# Side-chain choices in a minibinder against a DUF1653 protein

The target was a bacterial DUF1653 domain-containing protein.

Target sequence: MENRIFHPGDIVRHFKRERLTEGEKRTNRYLYQIVGPAVHSETREPLMVYQALYGDFGLYVRPYAMFCSEVDHKKYPDVKQKYRFEKV

Starting minibinder: DPNDDSVTIFATLFNAGPGRYILTIIFKYKNPKKENFADIYKIDSPEELEEKEKLLEEIKEKYKGQPFYLRVVN

Folding the sequences together gives this model.
Amino acid sequence: MENRIFHPGDIVRHFKRERLTEGEKRTNRYLYQIVGPAVHSETREPLMVYQALYGDFGLYVRPYAMFCSEVDHKKYPDVKQKYRFEKV
Amino acid sequence: DPNDDSVTIFATLFNAGPGRYILTIIFKYKNPKKENFADIYKIDSPEELEEKEKLLEEIKEKYKGQPFYLRVVN
């Protein structure tokens, strides 16, 4: 349960990092830093704000429940990671 | 312009618990041929915090004239 509590500054990996080559795993590809929860000002939907540590280093949001959700293993049967984002 | 060294610096200080911080310094280049990067520091003491505050001042002076943003996330 504590492993699923995200704090600002935490580093997480997206499940697609599992599919990287050994060379790519030496980079920060598919690593993100948690900024924190937010609320959509119009819809009041809970969101998670996070920062890519690779590529464009963009700031992204996703519905909070979707951020915390499990990998769809029917769609990705080769993926071993349980959750879409897991703490590193 | 392939010689453009323009950079924007984003410094974020995360409160990571009592007396603990994480400092992330992101360097974003305008030139797409230059790789963006981040330095990430764990700060576990007042001495380390003072060292990183000094580092931020050194970066601000080194990149004088470039956009520099500092924020704190609690």

All structures and binding effects described here were predicted by computation, and none is an experimental result.

## Design 1: F37Q

The mutation F37Q, in the binder's third strand, decreased predicted affinity, so the starting sequence remained the baseline. Both phenylalanine and glutamine only grazed target F57, and the contacts did not explain the loss.

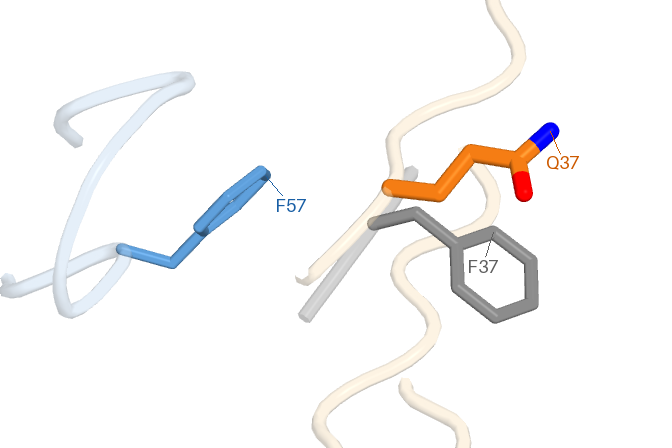
F37Q beside target F57, with the old side chain in gray, the new one in orange and the target residue in blue. Dashes in these pictures mark polar contacts in a single prediction; only those that persist from model to model count as bonds in the text.

## Design 2: A16Q

In the first strand, A16Q had a positive predicted effect and entered the baseline. Alanine had made no lasting contact with the target. Glutamine formed hydrogen bonds to the backbone of target P8 and to target D10, suggesting that its longer, amide-tipped side chain reached polar partners unavailable to a methyl group.

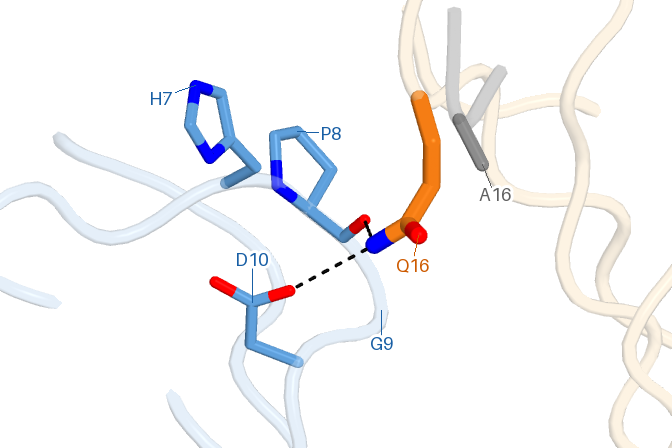
A16Q with target H7, P8, G9 and D10.

## Design 3: F37Q

Repeated with Q16 present, F37Q had a negative predicted effect and was dropped. Either residue again made only marginal contact with target F57. Phenylalanine may have supported the binder's own fold, though the interface offered no evidence for this.

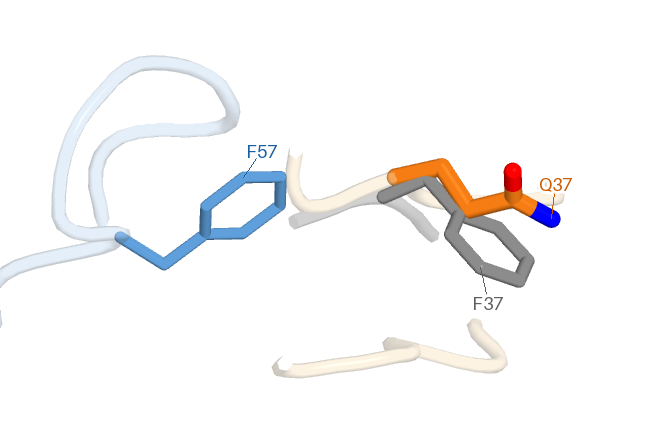
F37Q next to target F57.

## Design 4: N36Y

Predicted affinity decreased sharply with the loop mutation N36Y, and the baseline stood. Asparagine had hydrogen-bonded to the backbone of target G55 while resting against target F57. The tyrosine variant could not be placed reliably on the target, possibly because a large ring could not reproduce that close polar fit.

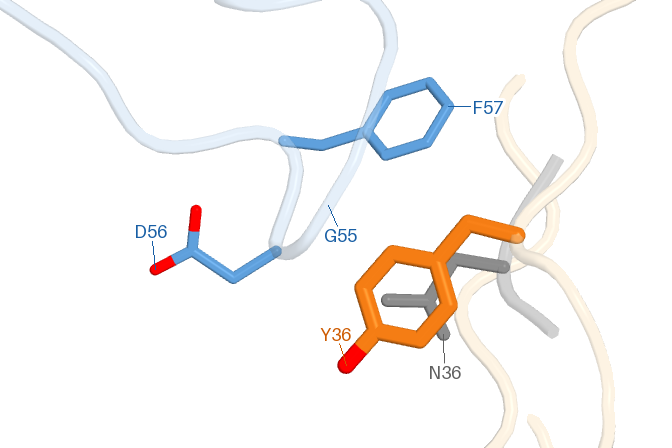
N36Y with target G55, D56 and F57.

## Design 5: T24Y

The second-strand mutation T24Y had a strongly negative predicted effect and was discarded. Threonine had both lain against target Q33 and hydrogen-bonded to it. With tyrosine, no dependable binding arrangement emerged, so crowding of a site suited to a small polar residue was only a plausible explanation.

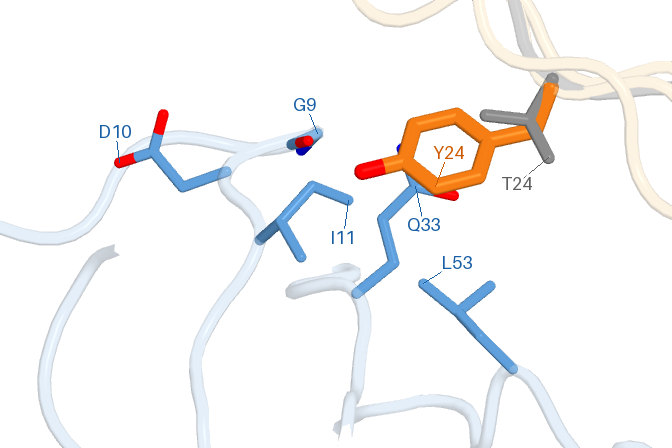
T24Y laid onto the earlier design's pose, with target G9, D10, I11, Q33 and L53.

## Design 6: N36I

N36I greatly decreased predicted affinity, and asparagine stayed in the loop. The binder adopted a different pose: in place of the contacts with target G55 and F57, isoleucine touched target A38 and made a backbone-to-backbone hydrogen bond with target V39. Together with N36Y, this suggested that the asparagine amide helped to set the binder's orientation.

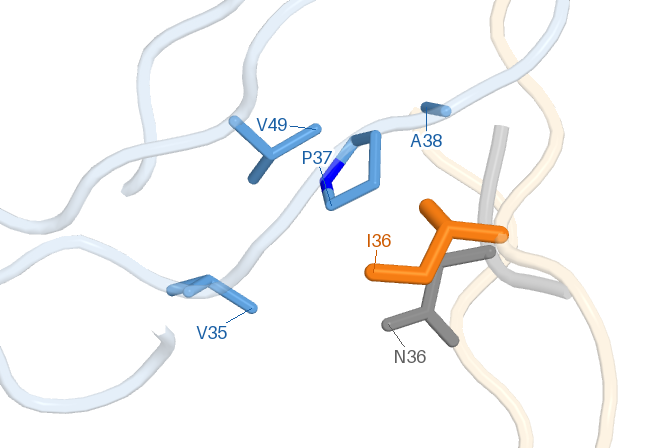
N36I with the old binder laid onto the new pose, showing target V35, P37, A38 and V49.

## Design 7: K42W

With K42W in the third strand, predicted affinity increased greatly, and the baseline became A16Q + K42W. Lysine had lacked a stable partner, whereas tryptophan lay against target I11 and V88. Covering these aliphatic side chains with a broad indole ring probably supplied the gain.

Elsewhere, binder A38 gained a backbone hydrogen bond to target N28, and binder I40 reached target I11. The binder also lost the packing of I22 on target G9 and of T24 on target Q33, along with the hydrogen bond from K28 to the target D56 backbone.

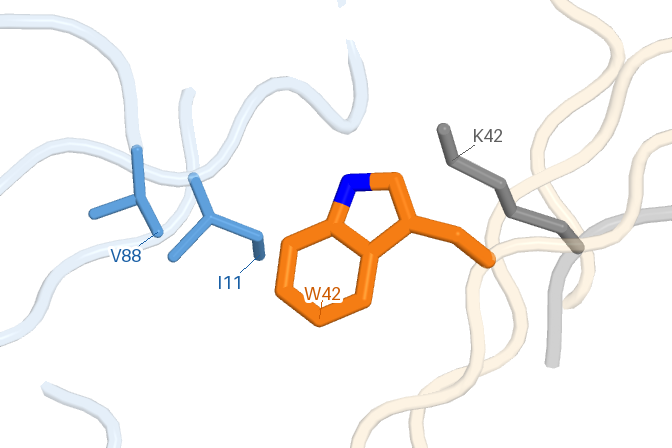
K42W with target I11 and V88.

## Design 8: Q16F

The predicted effect of Q16F was strongly negative, so the first strand kept its glutamine. Phenylalanine leaned on target H7 and G9, but the hydrogen bonds to target P8 and D10 disappeared. As with the comparison to alanine, this site appeared to reward hydrogen bonding over nonpolar surface.

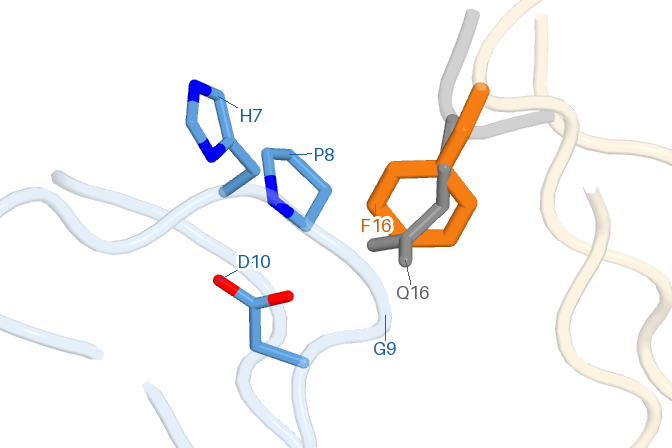
Q16F with target H7, P8, G9 and D10.

## Design 9: I22L

I22L, in the second strand, decreased predicted affinity steeply and was not retained. Isoleucine had only skimmed target G9, D10, I11 and Q33, yet the leucine variant had no trustworthy placement. Such light contacts did not account for the loss, although the preference of β-branched residues for strands may have contributed.

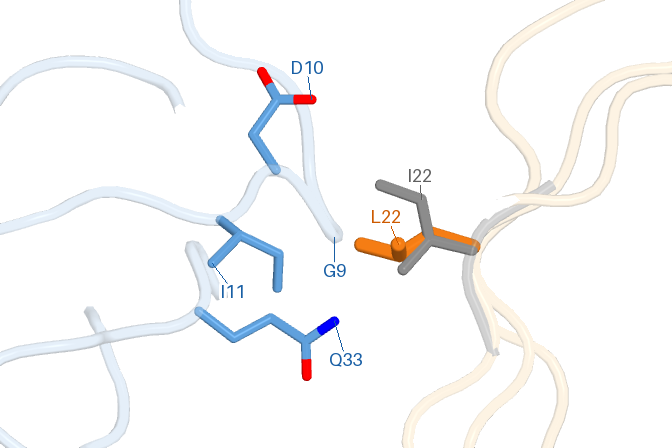
I22L laid onto the earlier design's pose, with target G9, D10, I11 and Q33.

## Design 10: F14I

A large decrease in predicted affinity followed F14I in the first strand, leaving the baseline unchanged. Phenylalanine had spanned target P8, G9 and Q33, while isoleucine reached only G9. A flat ring probably covered this stretch better than a shorter, branched side chain could.

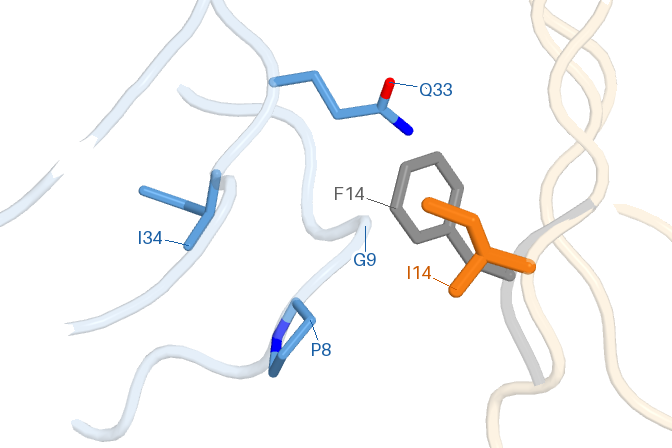
F14I with target P8, G9, Q33 and I34.

## Design 11: I26R

The second-strand mutation I26R increased predicted affinity and joined A16Q + K42W in the baseline. Isoleucine had rested on target F57 alone in the previous baseline; arginine kept that contact and extended to target Q51. Its long aliphatic stem and polar tip seemed suited to this mixed surface. Binder I22 also gained packing against target I11, and binder A38 against target F57, so some of the benefit may have been indirect.

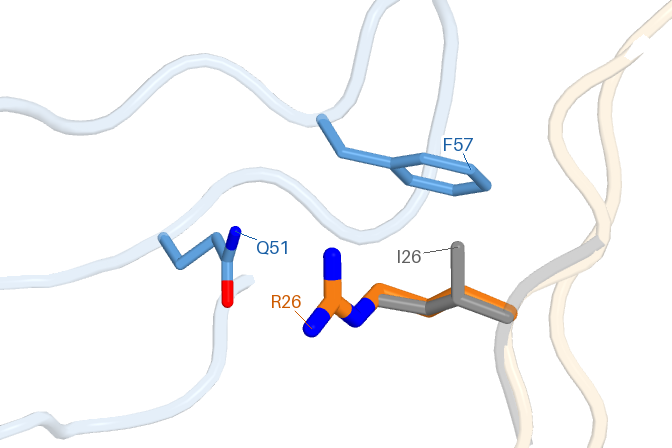
I26R with target Q51 and F57.

## Design 12: F14H

Predicted affinity was essentially unchanged by F14H, and the baseline kept phenylalanine. Histidine still covered target P8 and G9, and replaced packing against target Q33 with a hydrogen bond. Binder R26 gained hydrogen bonds to target Q33 and Q51. The added bonds may merely have repaid the cost of removing water from polar groups.

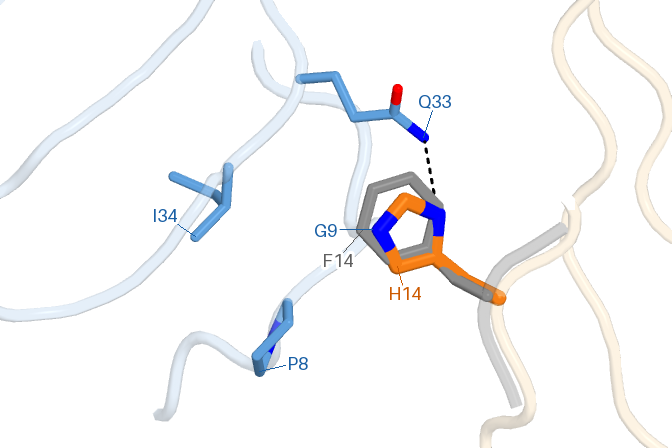
F14H with target P8, G9, Q33 and I34.

## Design 13: F14W

F14W had a roughly neutral predicted effect and was not carried forward. Tryptophan preserved the contacts with target P8, G9 and Q33 and added a hydrogen bond to Q33, while binder Q16 lost its bond to target D10. Across the residues tried at position 14, an aromatic ring appeared to matter more than its exact identity.

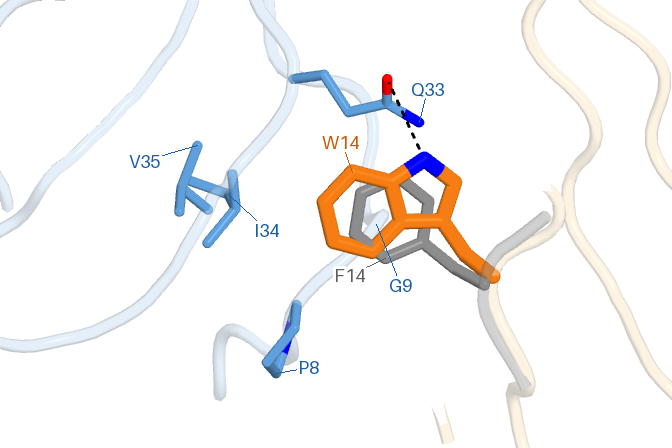
F14W with target P8, G9, Q33, I34 and V35.

## Design 14: E35P

The loop mutation E35P left predicted affinity about level, and the baseline stood. Neither glutamate nor proline engaged the target consistently. The loop apparently tolerated a more rigid residue here, even beside the sensitive binder N36.

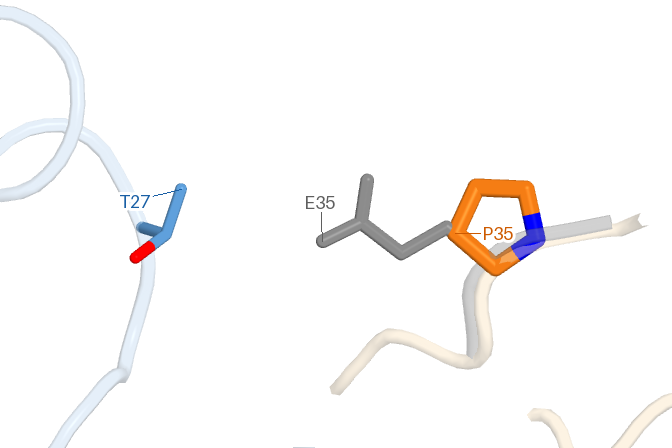
E35P with target T27.

## Design 15: I22L

With R26 now in place, I22L had a negative predicted effect and was again set aside. Leucine contacted target I11 as isoleucine had, but binder W42 lost its contact with target V88. Both tests suggested that branching at position 22 mattered, perhaps through the positioning of nearby side chains.

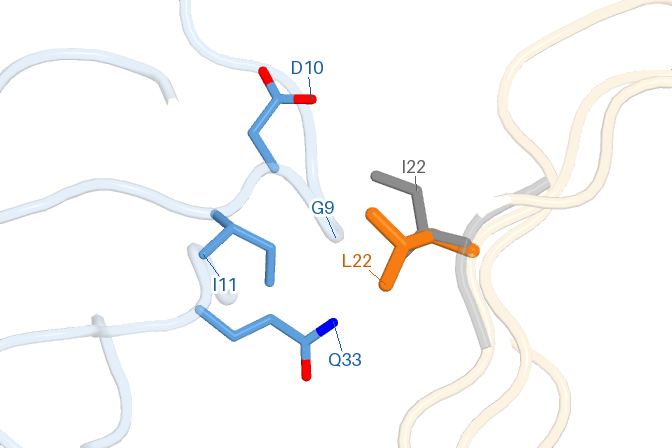
I22L with target G9, D10, I11 and Q33.

## Design 16: I40F

Little change in predicted affinity accompanied I40F in the third strand, so isoleucine remained. Phenylalanine kept the contacts with target I11 and L53 and added target L31, and binder R26 gained a hydrogen bond to target Q51. Binder I22, however, lost its packing against target I11, which may have offset those gains.

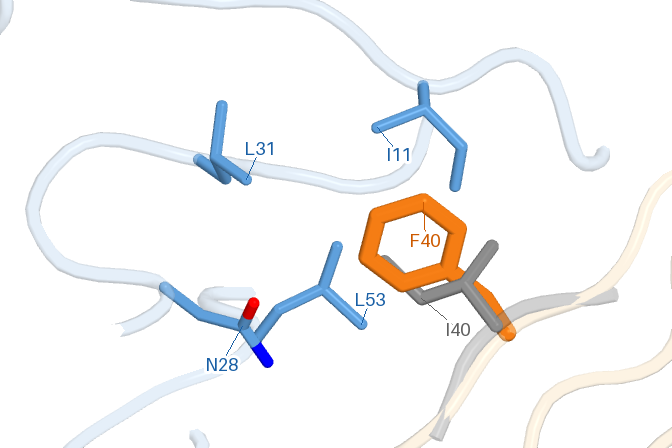
I40F with target I11, N28, L31 and L53.

## Design 17: A38I

For A38I, also in the third strand, the predicted effect was strongly negative, and the mutation was dropped. Alanine had sat against target F57 and made a backbone hydrogen bond to target N28. Isoleucine touched target L53 and F57 but lacked that bond. Binder I22 and I40 both lost their packing against target I11, and binder T24 lost its hydrogen bond to target Q33, as though the extra bulk had wedged the surfaces apart.

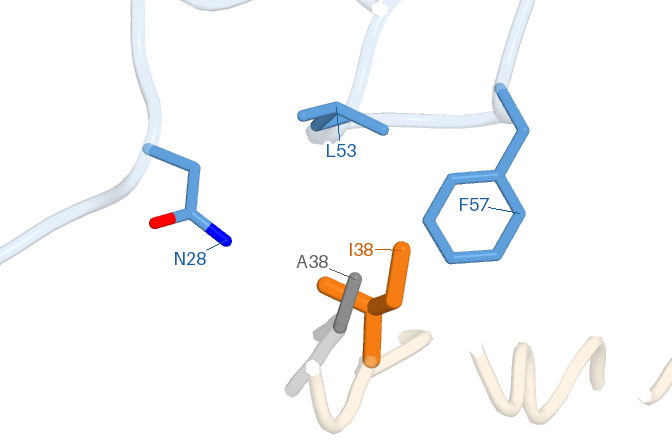
A38I with target N28, L53 and F57.

## What the predictions favored

The best design was A16Q + I26R + K42W, from design 11. Its predicted affinity was far above that of the starting minibinder, and its interface was modelled with confidence.

Final sequence: DPNDDSVTIFATLFNQGPGRYILTIRFKYKNPKKENFADIYWIDSPEELEEKEKLLEEIKEKYKGQPFYLRVVN

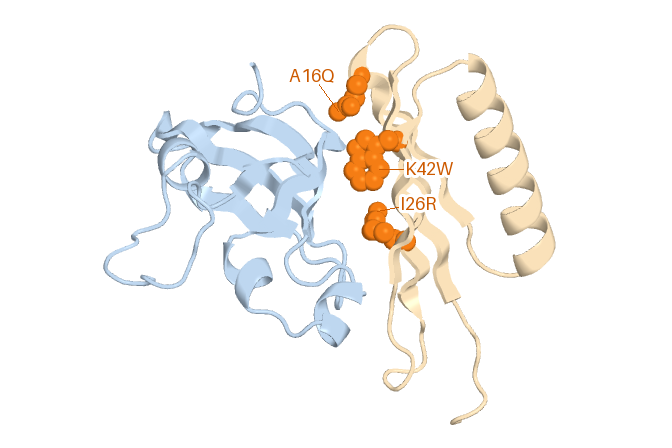
The whole final complex, with the target in pale blue, the binder in pale orange and the side chains that differ from the start as orange spheres.

The predictions favored hydrophobic cover for target I11, L53 and V88, supplied by tryptophan at binder position 42, isoleucine or phenylalanine at 40, and isoleucine at 22. Around target P8, G9, D10 and Q33, they favored an aromatic ring at binder position 14, a hydrogen-bonding glutamine at 16 and a small, polar threonine at 24. Target F57 was surrounded by binder R26, K28, N36 and A38, with the long arginine also reaching target Q51 and the asparagine bonding to the target G55 backbone.

The changes to avoid, by the same predictions, were added bulk at binder positions 24 and 38, loss of the amide at 16 or 36, loss of the ring at 14 or 37, and leucine at 22.